Side-chain replacements in an antibody Fv modelled against a Tat pathway signal sequence domain protein

The target is a Tat pathway signal sequence domain protein from Alphaproteobacteria, and the sequence used may be one domain of it. The site consists mainly of β-strands and adjoining loops, with charged side chains set among small and hydrophobic ones. All structures and effects on binding described here come from structure prediction, not from laboratory tests.

Target sequence: MTLARRAAAMALATTVCAGPAFAQDAAPPVEIELNKLEAREGGCQAYLVARNLGGLAHESLRLDVVLFDRDGVIARRLAVEAGPLPAEKTMVKAFVAEGVACEAIGSALLNDVLSCGGDGPCLDAVQVVARPPLTFTK

Starting Fv: VH: EVQLQESGPGLVKPSETLSLTCTVSGDSISVNLWNWIRQPPGRALEWMGYISIYGVTNYSLSLRSRITISRDTSKNQYSLRLSSVTAADTAMYYCALADEYFNYLAYWGQGTTVTVSS VL: DIVLTQSPSSLSASVGDRVTITCRASESLDNLGQPALHWFQQKPGKAPKLLIYLASNLQSGVPSRFSGSGSGTDFTLTISSLQPEDFATYYCQQNQDGTRTFGQGTKLEIK

Here is the predicted structure of the unmutated complex.
Amino acid sequence: MTLARRAAAMALATTVCAGPAFAQDAAPPVEIELNKLEAREGGCQAYLVARNLGGLAHESLRLDVVLFDRDGVIARRLAVEAGPLPAEKTMVKAFVAEGVACEAIGSALLNDVLSCGGDGPCLDAVQVVARPPLTFTK
Amino acid sequence: EVQLQESGPGLVKPSETLSLTCTVSGDSISVNLWNWIRQPPGRALEWMGYISIYGVTNYSLSLRSRITISRDTSKNQYSLRLSSVTAADTAMYYCALADEYFNYLAYWGQGTTVTVSS
Amino acid sequence: DIVLTQSPSSLSASVGDRVTITCRASESLDNLGQPALHWFQQKPGKAPKLLIYLASNLQSGVPSRFSGSGSGTDFTLTISSLQPEDFATYYCQQNQDGTRTFGQGTKLEIK
Repeated sequence: MTLARRAAAMALATTVCAGPAFAQDAAPPVEIELNKLEAREGGCQAYLVARNLGGLAHESLRLDVVLFDRDGVIARRLAVEAGPLPAEKTMVKAFVAEGVACEAIGSALLNDVLSCGGDGPCLDAVQVVARPPLTFTK
Repeated sequence: EVQLQESGPGLVKPSETLSLTCTVSGDSISVNLWNWIRQPPGRALEWMGYISIYGVTNYSLSLRSRITISRDTSKNQYSLRLSSVTAADTAMYYCALADEYFNYLAYWGQGTTVTVSS
Repeated sequence: DIVLTQSPSSLSASVGDRVTITCRASESLDNLGQPALHWFQQKPGKAPKLLIYLASNLQSGVPSRFSGSGSGTDFTLTISSLQPEDFATYYCQQNQDGTRTFGQGTKLEIK
């Protein structure tokens, strides 16, 4: 009866330390939500909810916003300061679109980001959203 | 560049209506607020009101019962009507356009004097 | 309406002096860091000229000796070294609440 010998070498797999990994995500770290329009004398007050989902603070965050009427014609263009916006902070900003009734506003466009504190491409740092039936695009 | 020019009668009789026109020329004027401001002799500036391209008006509280600001949709013009004038309405009258971003009064006409006198 | 009160109503100063003019609002002009308060210069017989917008921003073409500061209800226009051409009346103006009001003016005279 032939004795078969097998030497089994068991390799201990040592899991090398996995340090914290940051997901490489293309999503912009700042979200600006067009939350509410509120009528007032001489125009329309708009509310923005600014959420900094990233680790970089923005001392200034100047938004070039274009409001279109319901026929798609430019109704107002204005700059809105959404900063300072600390890292991981949510803040509410209000602004008035003078000369336009709230019911005349069809949509909003973030046309550009004029300043973001000098921490890289400003427009790429911001994403936009709206509460239906409002529309806000980039 | 935006340019503004006021025009209208320099003399108005008491109890009548003061009527002025501002002619606006230049680029990017359709989105601005179109304002009237006045200044009585030796006195402070007084904002009177504005109109927008959508016909939305806003008037100072003190003048609201007597003022109408309107625009001519076929021309680049807007007007001021102030009813029931008295000597207290004697002033330099300016038209002005607001900045399109923050609505501060960025562009001014040269002004026109209106005297209310018998 | 928001009332703006300027101080002083008039002053005399010499060329080279530092001049400070204040404007006090009857209620806060703070709109999340964007005070809607502006400063104008007016020379006799001329239209007002914008100097400072949103409390502290220097208008293009305005000399750097002009500066503005303040928040809430208290604002200041400063001329760091007075020049002969600065002889004028100065106004603050607000548009915070959809109305526009001017201060009563400050007449600056050169000694």

Numbering is sequential along each chain. Binder residues carry the prefix HC (heavy chain) or LC (light chain), and unprefixed residues belong to the target. Initially, HC CDR-H2 lies against the loops around G42 and G99, while CDR-H3 follows the strand from R76 to A79. Each step modifies the template, meaning the best design so far, and is compared with it.

Step 1. The replacements are HC N32I, HC L33S and HC S52D. HC N32 has no steady target contact, HC L33 rests against E98, and HC S52 sits against G99 and hydrogen-bonds to its backbone. Applied to the template, the set is predicted to disfavor binding strongly, and it is discarded. No reliable pose emerges. An aspartate close to a backbone and to the acidic E98 may be poorly tolerated, but the three effects cannot be separated.

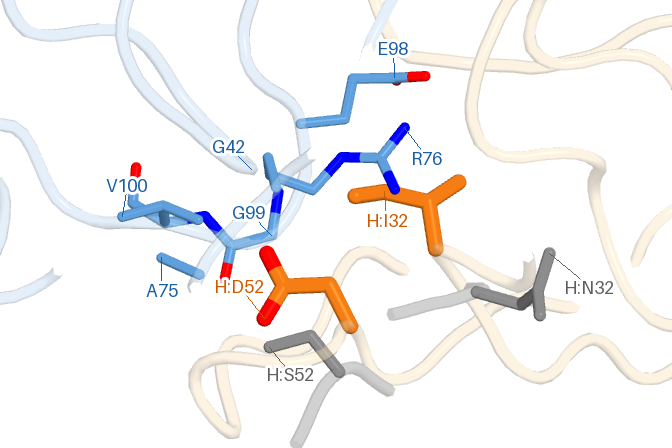
HC S52D and HC N32I, overlaid on the template pose near R76, E98 and G99, with old side chains gray, new ones orange and target residues blue. These views use one predicted model apiece and draw its polar contacts as dashes; the text goes by what most predictions agree on, which may be fewer bonds.

Step 2. HC L33I, HC S52N and LC R100H alter the residues that respectively touch E98, hydrogen-bond to G99 and form a salt bridge with E98. The likely effect is that binding gets much weaker, so the template stands. The complex cannot be modelled with confidence. Histidine is shorter than arginine and mostly uncharged, and asparagine needs more room than serine, so either could upset this patch.

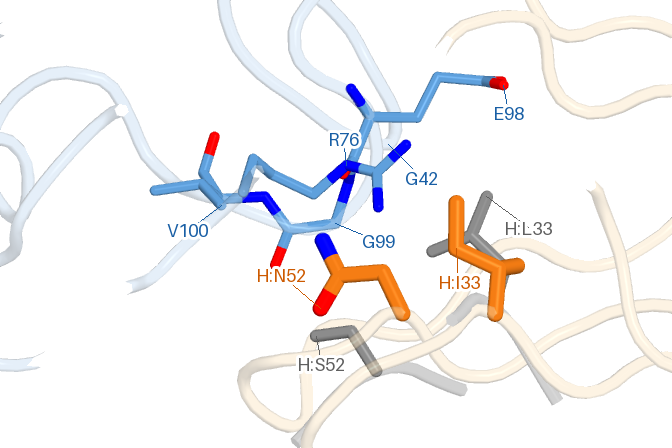
HC S52N and HC L33I, overlaid on the template pose near G42, E98 and G99.

Step 3. HC I53L changes a residue that only grazes I74, and LC R100Q changes the salt-bridge partner of E98. The pair is predicted to weaken binding to the target and is not kept. Neither new residue makes a steady contact. The hydrogen bond from HC N103 to E98 also disappears, as does the contact of HC V56 with V100. Loss of the positive charge beside E98 is the more plausible cause.

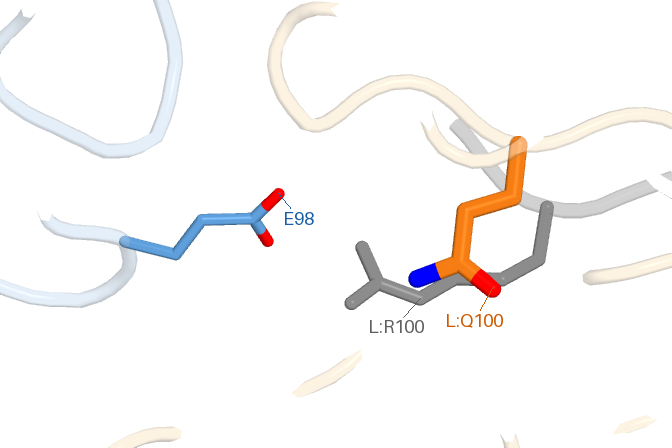
LC R100Q, shown with target E98.

Step 4. HC S52N is now combined with HC F102M, which replaces a ring lying against A79. With these replacements, the modelled hold of the binder on the target loosens greatly, and both are dropped. The pose is too uncertain to assign contacts. Every variant so far that enlarges HC S52 has behaved this way, suggesting little room beside G99, although the methionine may contribute.

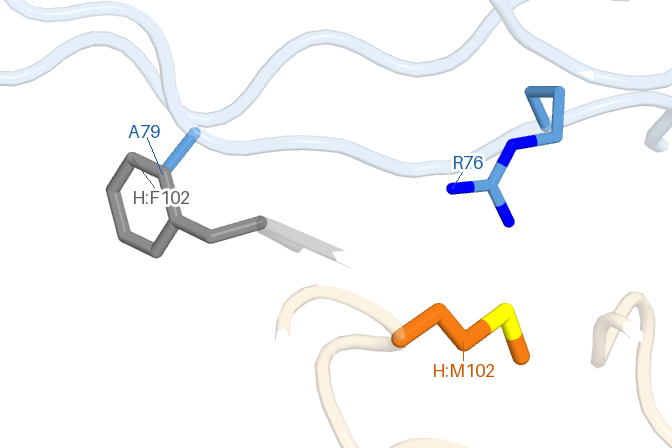
HC F102M, overlaid on the template pose near R76 and A79.

Step 5. HC Y54F, HC Y101R and HC F102S alter three aromatic residues. HC Y54 hydrogen-bonds to D69 and also touches A75 and V100. HC Y101 hydrogen-bonds to D64 and R77 and lies along L78 and A79, where HC F102 also rests. Applied to this binder, the set is predicted to be detrimental to binding, and the template is retained. HC F54, lacking the hydroxyl, keeps only A75, and HC S102 has no steady contact. HC R101 still touches L78 and A79 and gains a backbone hydrogen bond with A79, but places its positive charge near R77. Repulsion and lost contacts probably outweigh that gain.

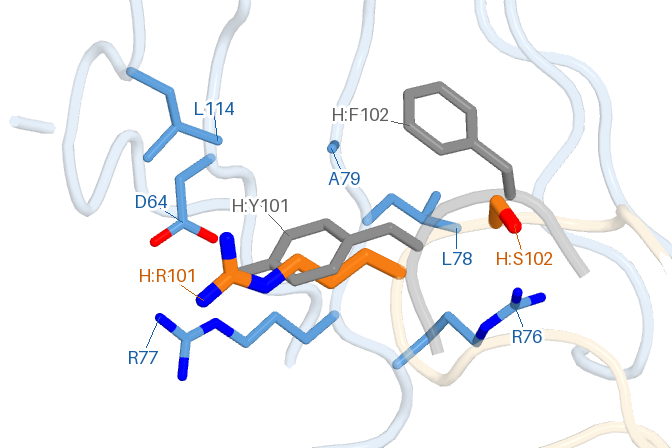
HC Y101R and HC F102S, shown with D64, R77, L78 and A79.

Step 6. The replacements are HC V56I and HC E100M. HC V56 covers G42, G99 and V100, while HC E100 forms a salt bridge with R77 and a hydrogen bond from its backbone to R76. Applied to the template, the pair is computed to be roughly binding-neutral and is not adopted. HC I56 additionally reaches A101, and HC M100 keeps the backbone bond and meets I74. The salt bridge is gone, HC L33 leaves E98, and HC Y101 loses its bond to D64 and its contact with L78. The gains may simply offset the losses.

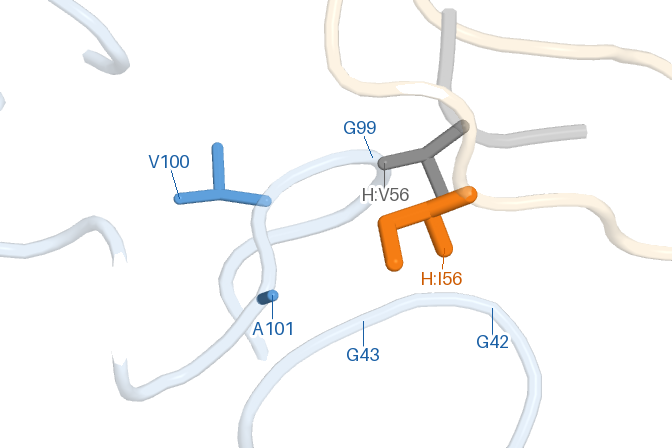
HC V56I, shown with G42, G99, V100 and A101.

Step 7. HC N58R changes a residue resting on G42, and HC N103S changes one that hydrogen-bonds to R76 and E98. The likely effect is that binding gets stronger, and this variant becomes the template. HC R58 spans E41 and G42, while HC S103 keeps the bond to R76 alone. A long, positive side chain plausibly suits the acidic neighborhood of E41, although no salt bridge from it is seen and neither replacement is tested separately.

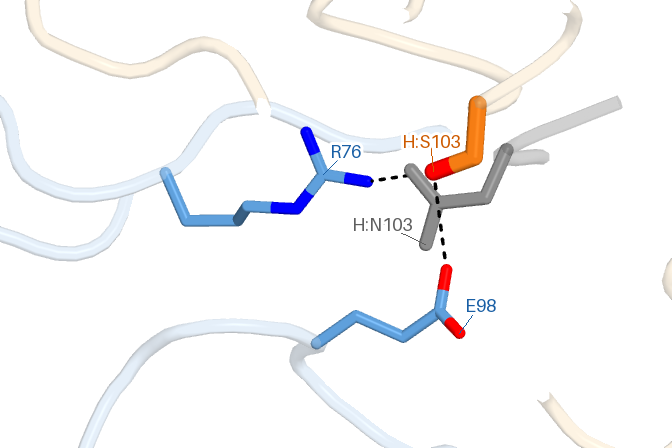
HC N103S, shown with R76 and E98.

Step 8. HC Y54S, HC V56I and HC E100F are introduced together. In the current template, HC Y54 still engages D69, A75 and V100, HC V56 covers G42 and G99 to A101, and HC E100 retains only its backbone bond to R76. The set is predicted to weaken binding to the target markedly and is discarded. HC S54 bonds to the G99 backbone in place of the tyrosine's contacts, HC I56 touches only G99 and V100, and HC F100 meets R77 without the bond to R76. LC L32 also leaves E81. A new salt bridge from HC R58 to E41 and a contact from HC N32 to R76 do not compensate. Since HC V56I appeared in a neutral pair earlier, removal of the tyrosine ring is a likelier cause.

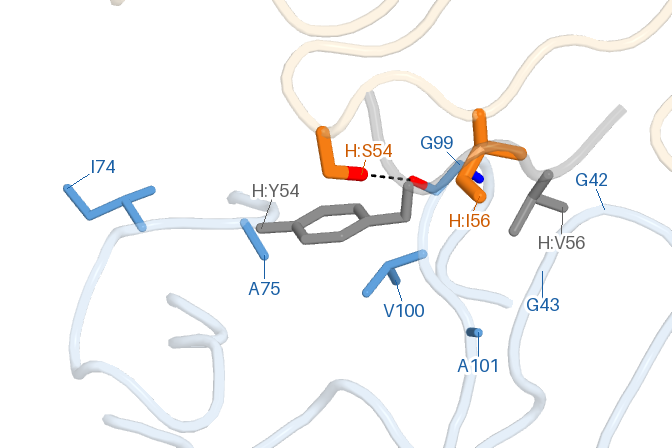
HC V56I and HC Y54S, shown with G42, A75, G99 and V100.

Step 9. HC S52F replaces the serine bonded to G99, and HC Y101F alters the tyrosine that now hydrogen-bonds to R77 and touches L78. With this pair, the predicted hold on the target loosens sharply, leaving the template in place. No dependable binding arrangement is found. A phenyl ring probably cannot fit beside G99, which would mask any cost of losing the tyrosine hydroxyl.

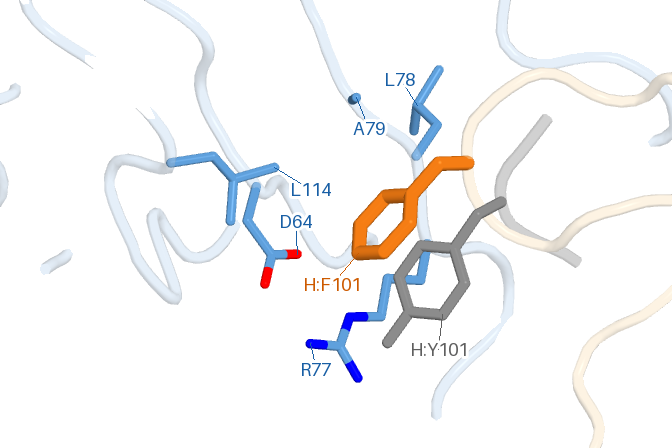
HC Y101F, shown with D64, R77, L78 and A79.

Step 10. The replacements are HC V31D, HC V56H and HC Y101I. HC V31 lightly brushes I74 to R76, HC V56 lies between the G42 and G99 loops, and HC Y101 rests along R77 and L78. Applied to this binder, the set is predicted to be highly detrimental and is rejected. With no trustworthy pose, contacts cannot explain the result. Two small hydrophobic residues turn polar and an aromatic ring is lost, and any of these changes could matter.

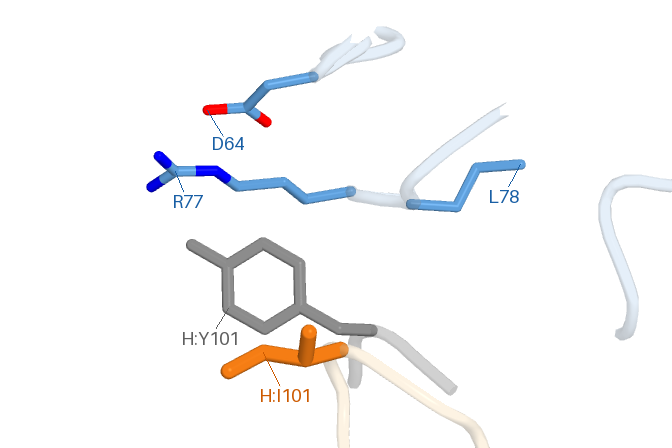
HC Y101I, overlaid on the template pose near D64, R77 and L78.

Step 11. HC S52P, HC T57I and LC Q34R affect residues that respectively bond to G99, graze G42 and lie against R62. Applied to the template, they are expected to disfavor binding strongly, and none is kept. The binder's placement becomes uncertain. Proline removes the serine hydroxyl and constrains the loop, while LC R34 would bring a like charge toward R62. Both are plausible liabilities.

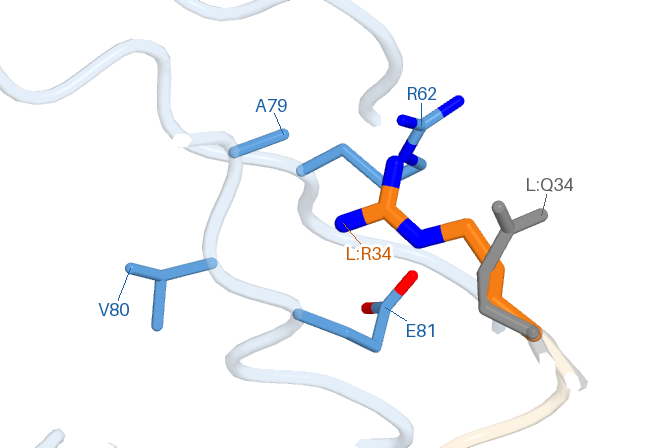
LC Q34R, overlaid on the template pose near R62, A79 and E81.

Step 12. HC S30R changes a residue with no steady target contact, and HC F102Y adds a hydroxyl to the ring on A79. The likely effect is that binding gets neither appreciably stronger nor weaker, so the template is unchanged. HC R30 remains unengaged, HC Y102 keeps the A79 contact, and HC Y50 regains a hydrogen bond to E98. Either aromatic ring seems adequate beside A79.

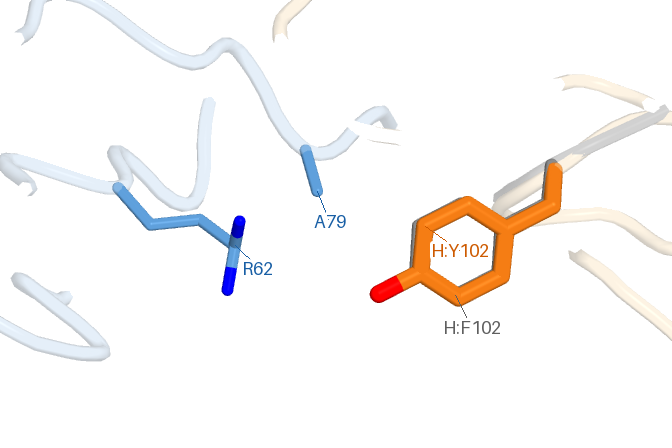
HC F102Y, shown with R62 and A79.

Step 13. HC Y54G and HC Y101P remove the tyrosines that engage D69, A75 and V100 on one side, and R77 and L78 on the other. The pair is predicted to weaken binding to the target greatly and is set aside. No credible pose remains. Two broad contact surfaces are presumably lost, and glycine and proline may also reshape their loops.

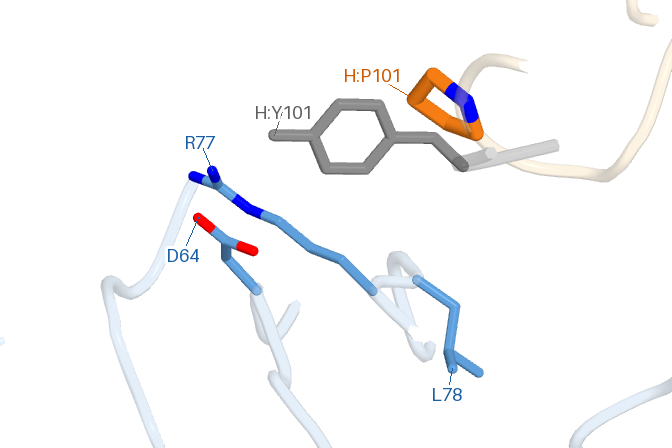
HC Y101P, overlaid on the template pose near D64, R77 and L78.

Step 14. HC V31F enlarges the residue that brushes I74 to R76, and HC S103K replaces the serine bonded to R76. With these replacements, the computed hold on the target loosens considerably, and neither is carried forward. The model does not settle on a pose. Lysine could crowd and repel R76 where the smaller, neutral asparagine and serine both fit, though the added ring may also clash.

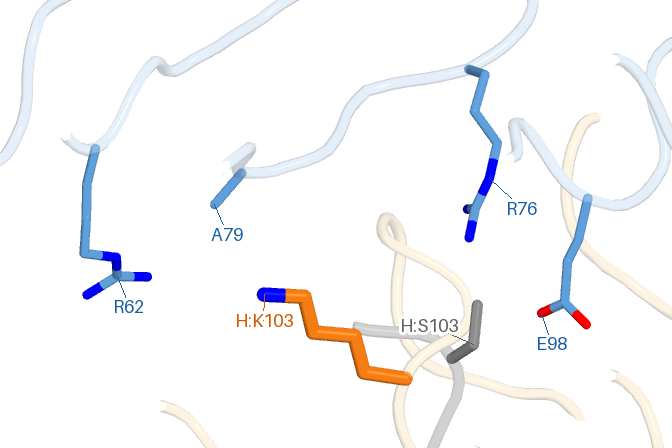
HC S103K, overlaid on the template pose near R76 and E98.

Step 15. HC S30R is combined with LC N31Y and LC N95D. Neither HC S30 nor LC N31 makes a steady contact, and LC N95 only skims E98. Applied to this binder, the set is predicted to be beneficial for binding, and it becomes the template. LC Y31 hydrogen-bonds to the V96 backbone. Its neighbor LC L32 exchanges a side-on contact with E81 for a backbone-to-backbone hydrogen bond and gains F95. HC R30 only grazes I74, and LC D95 has no steady contact. The tyrosine's longer reach probably helps seat LC CDR-L1, although its contribution is not isolated.

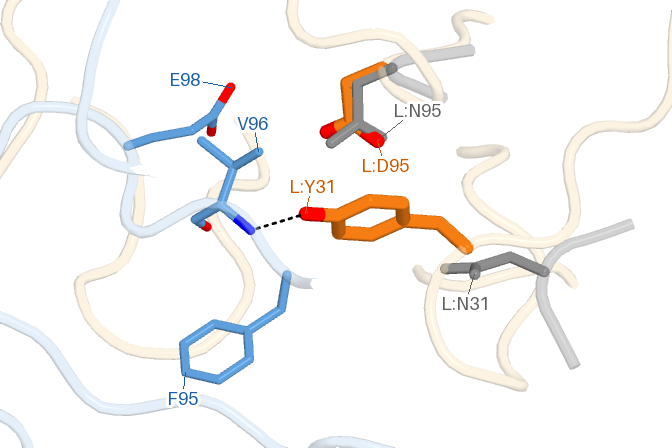
LC N31Y and LC N95D, shown with F95, V96 and E98.

Step 16. The replacements are HC Y101L and LC L32I. HC Y101 now hydrogen-bonds to D64, bonds through its backbone to R76, and touches R77 and L78. LC L32 rests on V80 and F95 and pairs with the E81 backbone. Applied to the template, the pair is predicted to disfavor binding and is dropped. HC L101 touches R77 to A79 and bonds to the A79 backbone, but loses the bonds to D64 and R76. LC I32 merely skims E81, G83 and P84. HC N32 gains R76, while CDR-H2 loses contacts with D69, A101 and E41. The missing hydroxyl and the β-branching of isoleucine may both disturb the fit.

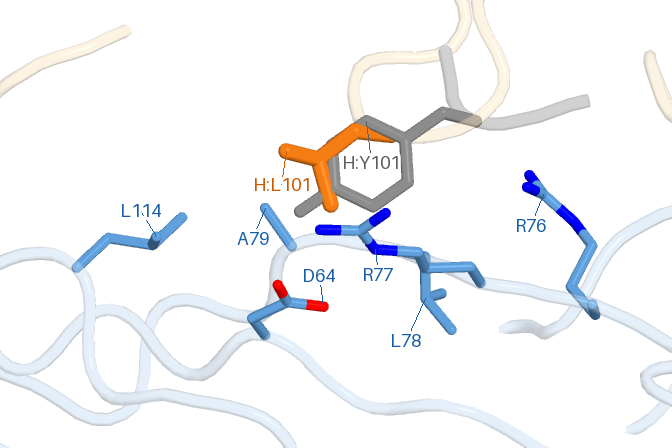
HC Y101L, shown with D64, R76, R77, L78 and A79.

Step 17. HC E100W changes a residue held only by its backbone bond to R76, and LC P35D changes one with no steady contact. The likely effect is that binding gets stronger, and both are adopted. HC W100 spreads over I74, R76 and R77, keeps the bond to R76 and adds a backbone-to-backbone bond with R77. HC Y50 gains contact with E98, and HC Y54 with A104. The broad indole probably suits the isoleucine and the long arginine side chains, a coverage that the earlier methionine and phenylalanine variants did not achieve. LC D35 stays unengaged, though an indirect effect is possible.

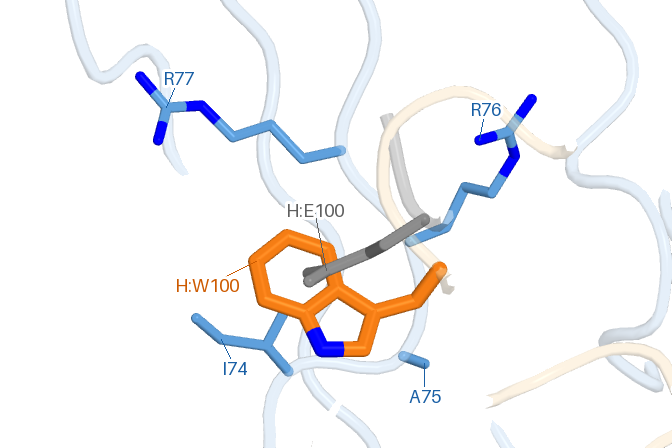
HC E100W, shown with I74, A75, R76 and R77.

The best design overall is that of step 17. It carries HC S30R, HC N58R, HC E100W, HC N103S, LC N31Y, LC P35D and LC N95D. Its interface is modelled confidently, and its predicted binding is much stronger than that of the starting Fv.

Final Fv: VH: EVQLQESGPGLVKPSETLSLTCTVSGDSIRVNLWNWIRQPPGRALEWMGYISIYGVTRYSLSLRSRITISRDTSKNQYSLRLSSVTAADTAMYYCALADWYFSYLAYWGQGTTVTVSS VL: DIVLTQSPSSLSASVGDRVTITCRASESLDYLGQDALHWFQQKPGKAPKLLIYLASNLQSGVPSRFSGSGSGTDFTLTISSLQPEDFATYYCQQDQDGTRTFGQGTKLEIK

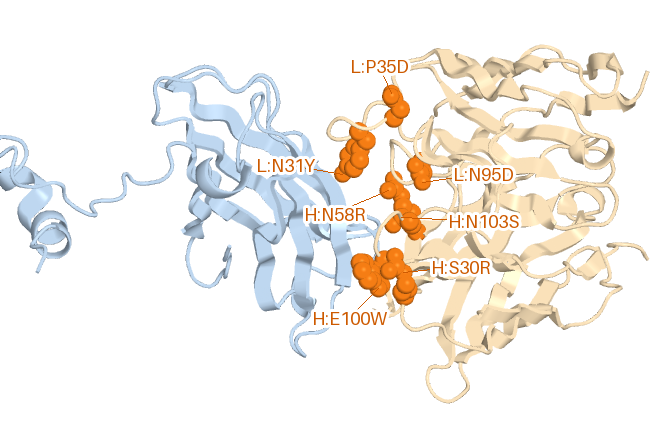
The final complex, with the target pale blue, the binder pale orange and side chains that differ from the start as orange spheres.

Because replacements were always made in groups, the preferences at single positions are inferences. Around E98 and G99, the predictions favor a small hydrogen-bonding serine at HC 52 and a positive arginine at LC 100, supported by HC L33 and HC Y50. Along the adjoining loops, they favor tyrosine at HC 54 for D69, A75 and V100, a compact hydrophobic residue at HC 56, and arginine at HC 58 beside E41.

On the stretch from I74 to A79, the predictions favor tryptophan at HC 100, tyrosine at HC 101 and a small, neutral polar residue at HC 103. An aromatic ring is tolerated at HC 102. On the light-chain side, tyrosine at LC 31 and leucine at LC 32 suit the backbone of V96 and the patch formed by V80, E81 and F95.

The predictions argue against replacing HC S52, removing either of the tyrosines at HC 54 and HC 101, or giving up the charge that faces E98. They also disfavor designs that bring new positive side chains close to R62, R76 or R77.